User: The target is a translational machinery protein from Betaproteobacteria.

Target sequence: MSLNHAVIWIDHKEAHVIFLSADASEAEIIGSKSTHSHLHHKAGEVGSGRLALDSKYLHSVIQAVNESKEILVLGPGSAKLELIKHAHHHDSKVAANIVGVETIDHPTDKEILAYARKFFYKVDQML

Starting binder: QSIRRQIRRQRRRIRRARRGPISEEALEEIHEAFLDIMDEFLEEVAAAGPPPGLSPGLQELLDMLLRAYYAFKRLRRRLAAQ

Co-folded model of the target and the binder:
Amino acid sequence: MSLNHAVIWIDHKEAHVIFLSADASEAEIIGSKSTHSHLHHKAGEVGSGRLALDSKYLHSVIQAVNESKEILVLGPGSAKLELIKHAHHHDSKVAANIVGVETIDHPTDKEILAYARKFFYKVDQML
Amino acid sequence: QSIRRQIRRQRRRIRRARRGPISEEALEEIHEAFLDIMDEFLEEVAAAGPPPGLSPGLQELLDMLLRAYYAFKRLRRRLAAQ
């Protein structure tokens, strides 16, 4: 399968990564709460303020798309901006391959895929 | 306010870059300016407190910022391909 195109929907909790080819797609979900270090921060306890995005979470998302040549980033809030900045500082190749960023609030994976196919069709027509 | 003005300044620089020659140094300056704007935006989000999402005003500003930044990135890709 060609992995030339990827779309990421990301918020502070999880990222949905969908890889596209002309006639196929694959999906992956990457969670932000899977590491032991986040549990350690909870030892100070209960309801204590906003968690900063973990660099391991952002790195995992960037690594998932490191072979994609065109990447679309979606999301409802500022997590997509944090991802873009992380890519710029830690993986300039991936940063260069992000070709669009759009705000979409909590779509289904099916909706993400449909949006991405429309977006990449439009981008490819501009070549 | 200040973020909006900074974004408009970079949009003007992008428009001029489409019409004439631009050095790699000037392109890097525009890129650095966008990164500074992103830092300032994230500070404003943090100061606004812990929301489930962004206020409508911050959302509009984020959309404006990202639209401008990716217009710049597309320009830069086009120039690199020449």

Reply: Every structure and outcome here is a computed prediction, with no laboratory measurement behind it.

User: The first variant is p.Asp39Ala + p.Leu62Glu + p.Leu65Lys. Binder Asp39 forms a salt bridge with target Lys85, while Leu62 rests on target Leu81 and Leu65 grazes it. What happens?

Reply: Predicted binding is much weaker, so the starting binder remains the incumbent. The variant has no reliable placement on the target. Putting charges beside a hydrophobic leucine while removing a salt bridge is a plausible cause.

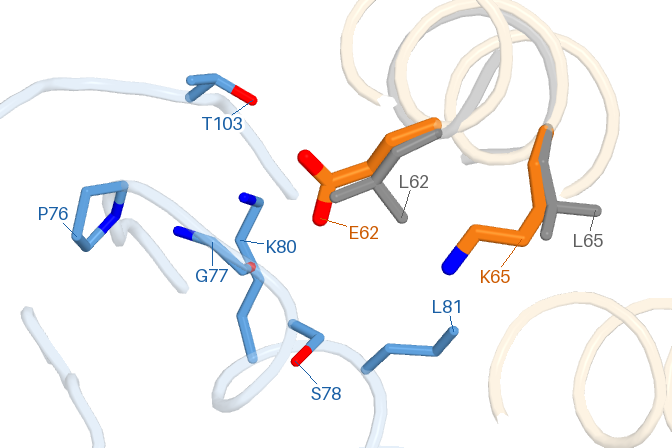
Binder p.Leu62Glu + p.Leu65Lys is overlaid on the earlier pose near target Lys80 and Leu81, with old side chains gray, new ones orange and target residues blue. Throughout, dashed lines are the polar contacts of just the one model drawn; the text goes by what most predictions agree on, which may be fewer bonds.

User: What about p.Ile14Val + p.His31Asp + p.Leu42Tyr + p.Tyr70Phe? Binder Ile14 has no stable contact, His31 meets target His88, Leu42 meets target Leu81, Glu82 and Lys85, and Tyr70 covers target Ile84 and Ile98 through Val101.

Reply: It comes out far behind in the prediction. Phe70 keeps the tyrosine's partners, but Asp31 hardly reaches target His88, and Tyr42 trades target Leu81 and Lys85 for Ala52. Those losses may contribute, though neither is isolated.

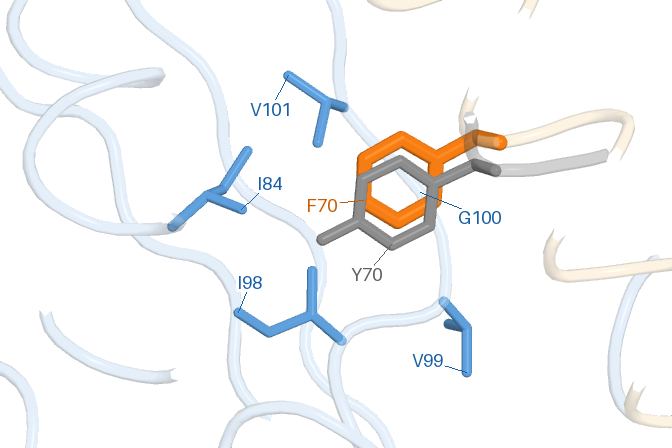
Binder p.Tyr70Phe is shown with target Ile84 and Ile98 through Val101.

User: And p.Arg11Gln + p.Tyr70Ile? This replaces the same tyrosine, plus an arginine with no lasting target contact.

Reply: Predicted affinity increases, and this becomes the incumbent. Ile70 sits on target Gly100 and Val101, binder Met38 and Tyr69 gain target Ile84, and binder Leu65 settles against target Leu81. The smaller hydrophobic side chain may let the binder's second and third helices fit more closely.

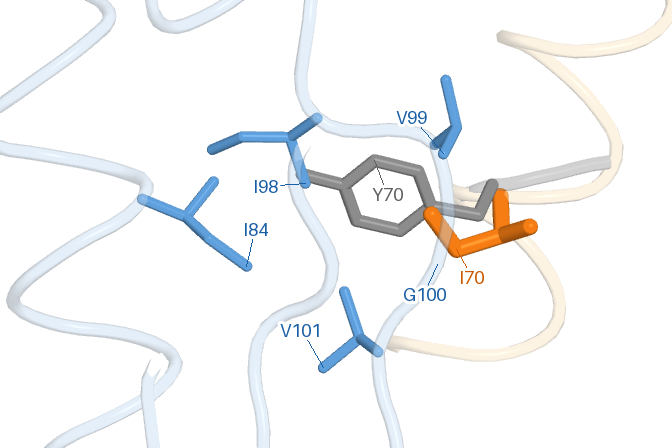
Binder p.Tyr70Ile appears beside target Ile84, Gly100 and Val101.

User: Next is p.Leu42Gln + p.Pro52Asp. The leucine touches target Leu81, Glu82 and Lys85, and the loop proline has no regular partner.

Reply: This is a poorer predicted binder. Gln42 keeps only target Lys85, now with a hydrogen bond, and Asp52 hydrogen-bonds to target His12. The cost could lie in lost packing or in replacing a loop-stiffening proline.

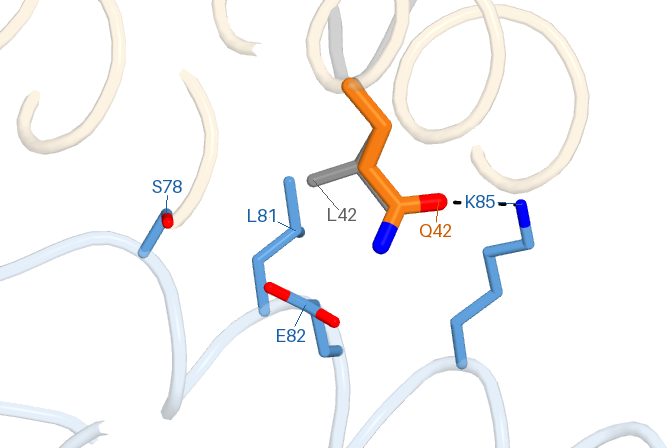
Binder p.Leu42Gln is drawn with target Leu81, Glu82 and Lys85.

User: How does p.Met38Leu + p.Gln59His fare? Binder Met38 lies against target Leu81 and Ile84, and Gln59 skims target Pro76, Gly77 and Thr103.

Reply: Predicted binding is weaker. Leu38 contacts target Leu81 and Lys85 but misses Ile84, His59 only brushes target Pro76, and binder Asp63 loses its hydrogen bond to target Thr103. Methionine's long, unbranched chain may fit better here.

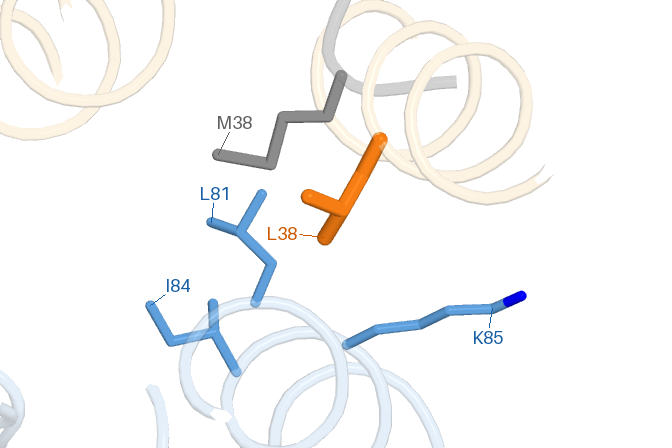
Binder p.Met38Leu is shown among target Leu81, Ile84 and Lys85.

User: Consider p.Met38Val + p.Asp39Trp + p.Leu65Phe + p.Leu66Tyr. On the target, the methionine touches Leu81 and Ile84, the aspartate Lys85, and the leucines Leu81 and Val101, respectively.

Reply: The combination is computed to be unfavorable. The binder docks differently, with Val38 on target His88, Trp39 on target Lys85, His88 and His89, Tyr66 along target Ile98 through Val101, and Phe65 disengaged. So many size changes probably spoil the original fit.

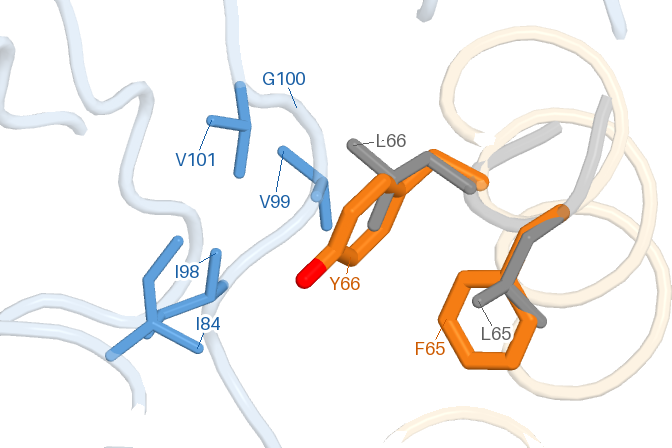
Binder p.Leu65Phe + p.Leu66Tyr appears near target Ile84 and Ile98 through Val101, with the old binder overlaid on the new pose.

User: What of p.His31Leu + p.Phe41His + p.Lys73Val? Binder His31 touches target His88, Phe41 touches target Leu81, and Lys73 meets target Ile98 and hydrogen-bonds to the Ala95 backbone.

Reply: It comes out ahead in the prediction and is carried forward. Leu31 and His41 keep the same partners, while Val73 lightly brushes target Ala96 and Ile98. Binder Arg74 gains a hydrogen bond to the target's Val99 backbone, Arg77 gains one to target Asn97, and Ile70 adds target Ile98. These neighboring gains may explain the benefit.

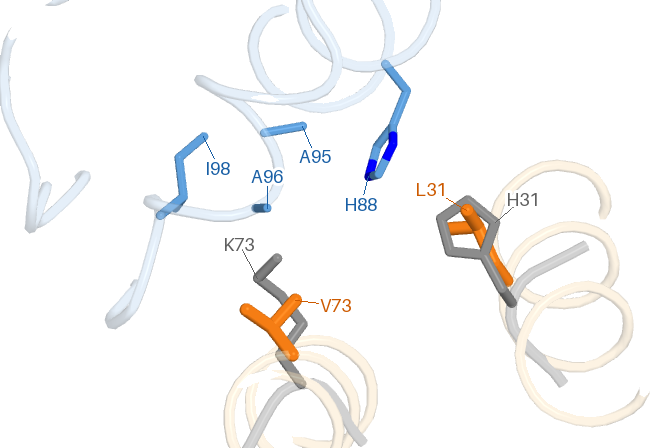
Binder p.His31Leu + p.Lys73Val is drawn with target His88, Ala95, Ala96 and Ile98.

User: Now p.His41Tyr + p.Ala46Glu + p.Tyr69His + p.Ile70Lys. In order, the old residues touch target Leu81; Gly49 and Arg50, faintly; Ile84 and His88; and Ile98 through Val101.

Reply: Predicted affinity decreases sharply. Tyr41 keeps target Leu81 and Glu46 reaches target Arg50, but His69 loses target Ile84 and Lys70 only grazes target Glu102. Hydrogen bonds from binder Arg74 and Arg77 also disappear. Lysine probably suits the isoleucine's nonpolar patch poorly.

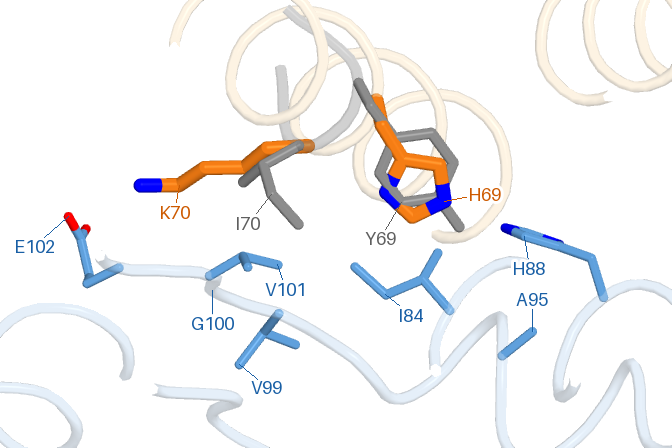
Binder p.Tyr69His + p.Ile70Lys is shown with target Ile84, His88 and Val99 through Glu102.

User: And p.Leu31His + p.Phe34Met + p.His41Phe + p.Ile70Tyr? Binder Leu31 meets target His88, Phe34 has no consistent partner, His41 meets target Leu81, and Ile70 spans target Ile98 through Val101.

Reply: The variant comes out behind in the prediction. Contacts at the first three positions are unchanged, but Tyr70 exchanges target Ile98 and Val101 for Phe119, and binder Arg74 and Arg77 again lose hydrogen bonds. The bulky ring may hinder close approach.

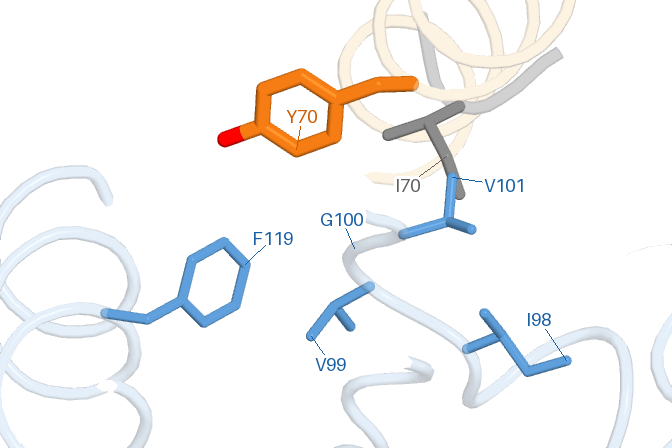
Binder p.Ile70Tyr appears with target Ile98 through Val101 and Phe119.

User: What does p.Leu35Phe + p.Met38Arg + p.Arg77Pro do? Binder Leu35 touches target His88, and Met38 touches target Leu81, Ile84 and Lys85. Binder Arg77 pairs with target Glu70 and also engages Ala96, Asn97 and Val99.

Reply: It is a far poorer predicted binder, and no dependable bound arrangement emerges. Likely causes are the charge placed in hydrophobic packing and the proline, which removes a salt bridge and tends to break helices.

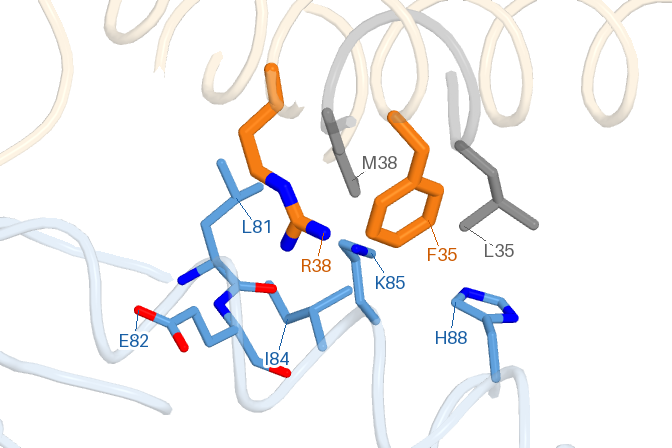
Binder p.Leu35Phe + p.Met38Arg is overlaid on the earlier pose beside target Leu81, Ile84, Lys85 and His88.

User: Next is p.Leu42Gly + p.Leu65Ile. Both leucines touch target Leu81, and the first also meets Glu82 and Lys85.

Reply: Predicted binding is about the same, and the incumbent stays. Neither new residue holds a contact, while binder Leu54 picks up target Gly77. Both leucines thus seem dispensable here, which weakens lost packing at position 42 as an explanation for earlier results.

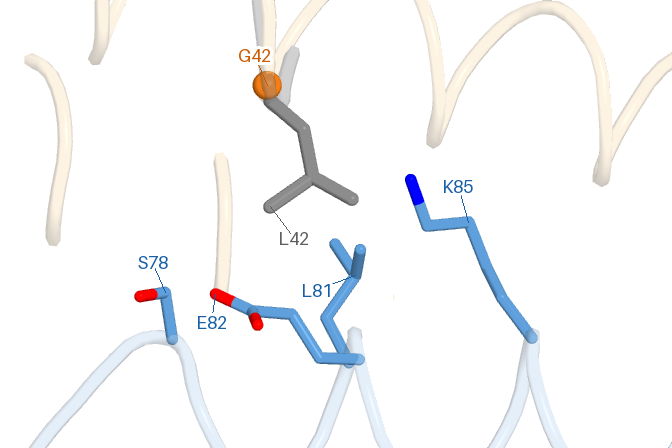
Binder p.Leu42Gly is drawn near target Leu81, Glu82 and Lys85.

User: How about p.Leu35Glu + p.Leu42Asn + p.Arg74Phe? Binder Leu35 rests on target His88, Leu42 has the partners just named, and Arg74 hydrogen-bonds to the target's Val99 backbone.

Reply: This is computed to be strongly unfavorable. Glu35 scarcely reaches target His88 and His89, Asn42 hydrogen-bonds to target Glu82, and Phe74 touches target Val99 without the bond. Binder His41 and Leu65 also leave target Leu81. Since position 42 tolerates glycine, the other two substitutions are likelier causes.

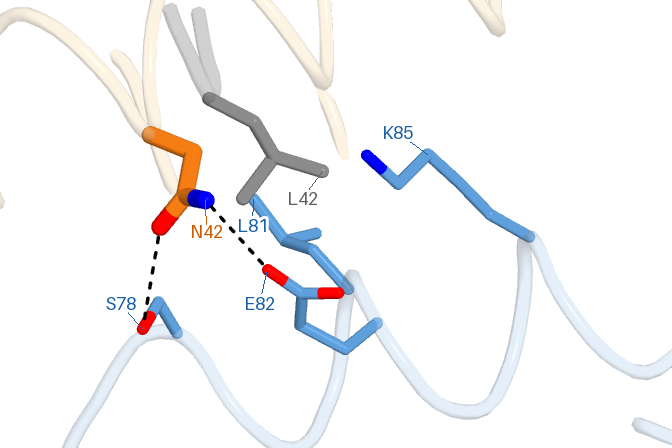
Binder p.Leu42Asn is shown beside target Leu81, Glu82 and Lys85.

User: And p.Leu35Met + p.Leu42Gln + p.Ala46Val + p.Met64Arg? The leucines have those same contacts, binder Ala46 skims target Gly49 and Arg50, and binder Met64 has no stable partner.

Reply: Predicted binding is stronger, making this the incumbent. Met35 keeps target His88, Gln42 lies on target Leu81, and Val46 and Arg64 make no lasting contact. Binder Glu32 takes over from Tyr69 in hydrogen-bonding to target His88, and binder Val73 gains target Ala96. The contacts single out no cause, and Gln42 also occurs in a poorer predicted binder.

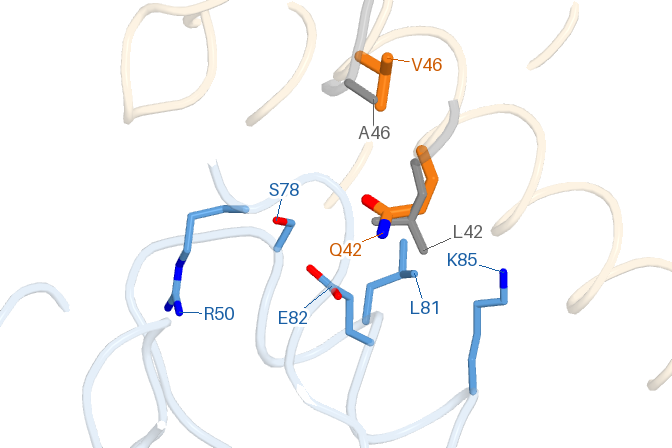
Binder p.Leu42Gln + p.Ala46Val appears with target Arg50, Leu81, Glu82 and Lys85.

User: What about p.Leu54Arg + p.Arg67Asn? The loop leucine brushes target Gly77 and Ser78, and the arginine forms a salt bridge with target Glu102.

Reply: Predicted affinity decreases greatly. Arg54 finds no steady partner, and Asn67 hydrogen-bonds to the target's Val101 backbone. The binder shifts, taking Met38 off target Ile84 and His41 off target Leu81, which may account for the loss.

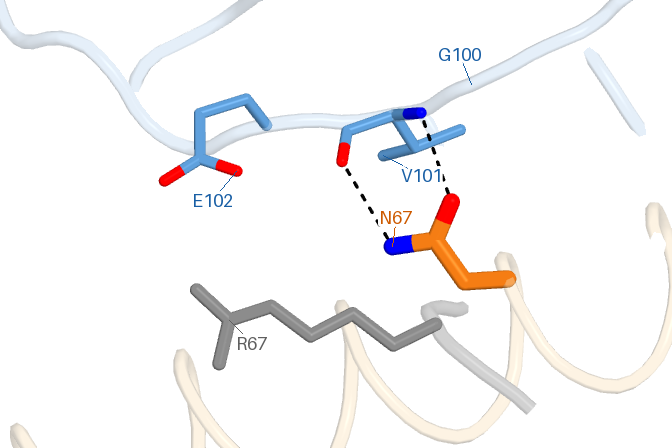
Binder p.Arg67Asn is drawn with target Gly100, Val101 and Glu102.

User: Consider p.Gln11Arg + p.Leu31His + p.Met35Phe + p.Arg67Ala. Binder Gln11 has no regular contact, Leu31 and Met35 touch target His88, and Arg67 pairs with target Glu102.

Reply: It comes out about level in the prediction, so the incumbent stands. His31 hydrogen-bonds to target His88, Phe35 covers target Ile84, Lys85 and His88, and Ala67 loses contact. Either the salt bridge matters little or the new contacts offset it.

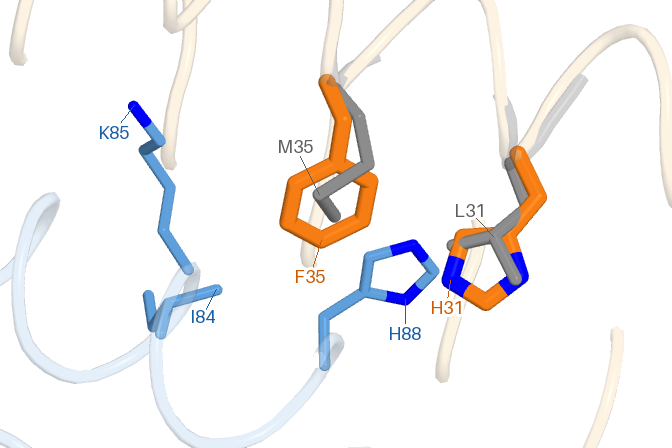
Binder p.Leu31His + p.Met35Phe is shown with target Ile84, Lys85 and His88.

User: Now p.Asp63Met + p.Leu66Val. The aspartate hydrogen-bonds to target Thr103, and the leucine sits among target Lys80, Leu81 and Val101.

Reply: Predicted binding is far weaker. In a shifted pose, Met63 lies against target Lys80, Val101 and Glu102 without the hydrogen bond, and Val66 retains only target Val101. The polar anchor, leucine's reach, or both probably help seat the binder.

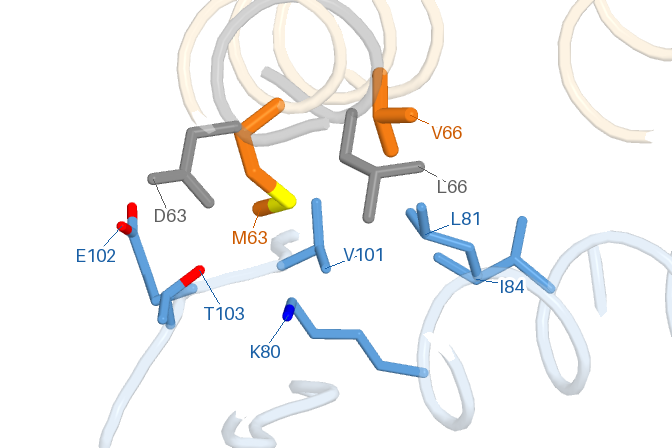
Binder p.Asp63Met + p.Leu66Val appears near target Lys80, Leu81, Val101 and Thr103.

User: And p.Asp36Ser + p.Pro50Arg? Neither old residue consistently touches the target.

Reply: Predicted affinity is essentially unchanged, and the variant is not kept. Ser36 stays unengaged and Arg50 only grazes target Gly49, so both positions appear peripheral.

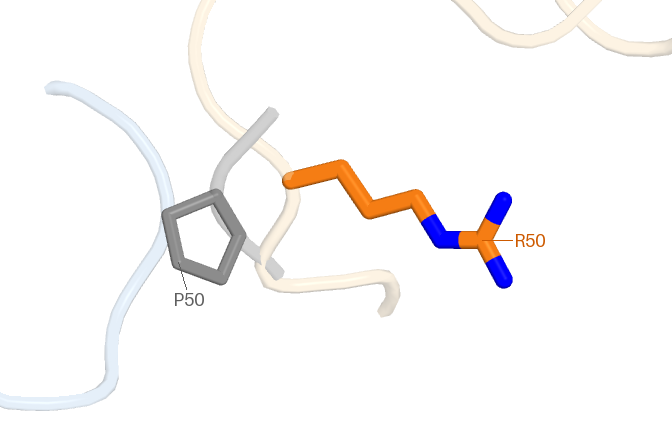
Binder p.Pro50Arg is shown with no target residue near enough to draw.

User: How does p.Leu31Phe + p.Met35Glu + p.Asp63Glu + p.Arg74Leu fare? The first two old residues touch target His88, and the others hydrogen-bond to target Thr103 and the Val99 backbone, respectively.

Reply: It falls far behind in the prediction. Phe31 keeps target His88, Glu35 moves to target Lys85 and His89, and Glu63 adds a salt bridge to target Lys80. Leu74 touches target Val99 and Leu127 without the backbone bond, and the shifted binder's Met38 leaves target Ile84. Glutamate at 35 again accompanies loss of Arg74, so either could be responsible.

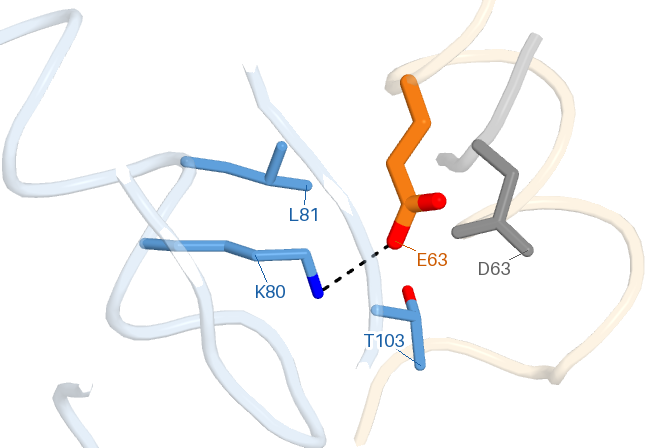
Binder p.Asp63Glu is drawn with target Lys80, Leu81 and Thr103.

User: Which design is best overall, and what does this target want?

Reply: The best is the incumbent, p.Arg11Gln + p.His31Leu + p.Leu35Met + p.Phe41His + p.Leu42Gln + p.Ala46Val + p.Met64Arg + p.Tyr70Ile + p.Lys73Val. Its predicted binding is much stronger than the starting binder's, and its interface is confidently modelled.

Final binder: QSIRRQIRRQQRRIRRARRGPISEEALEEILEAFMDIMDEHQEEVVAAGPPPGLSPGLQELLDRLLRAYIAFVRLRRRLAAQ

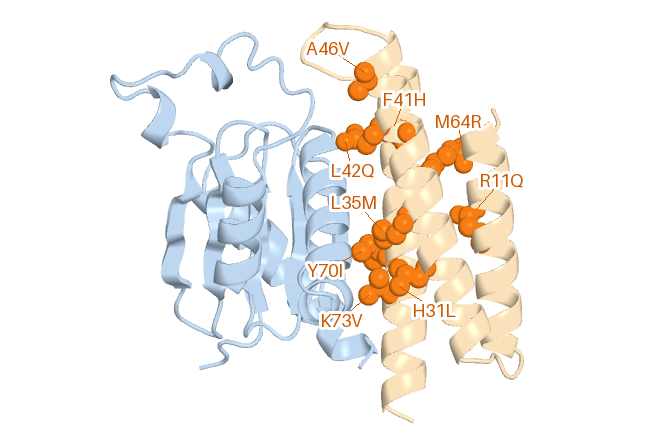
The whole final complex shows the target in pale blue and the binder in pale orange, with side chains that differ from the start as orange spheres.

Because substitutions come in groups, individual preferences are inferences. The predictions favor hydrophobic packing on the target helix bearing Leu81, Ile84 and His88, supplied by binder Met38, Leu66, Tyr69 and a nonpolar residue at 35. Along target Ile98 through Val101, they favor compact, hydrophobic isoleucine at binder position 70.

Around that core, they favor keeping the polar links from binder Asp39 to target Lys85, Asp63 to target Thr103, Arg74 to the target's Val99 backbone, and Arg77 to target Glu70 and Asn97. Binder positions 11, 36 and 50 appear tolerant, 31 accepts leucine or histidine, and 42 need not be hydrophobic.

The predictions disfavor variants that put charges at binder positions 35, 38, 62 or 70, an aromatic ring at 70, or proline in the third helix, as well as those that gain contacts while displacing the binder.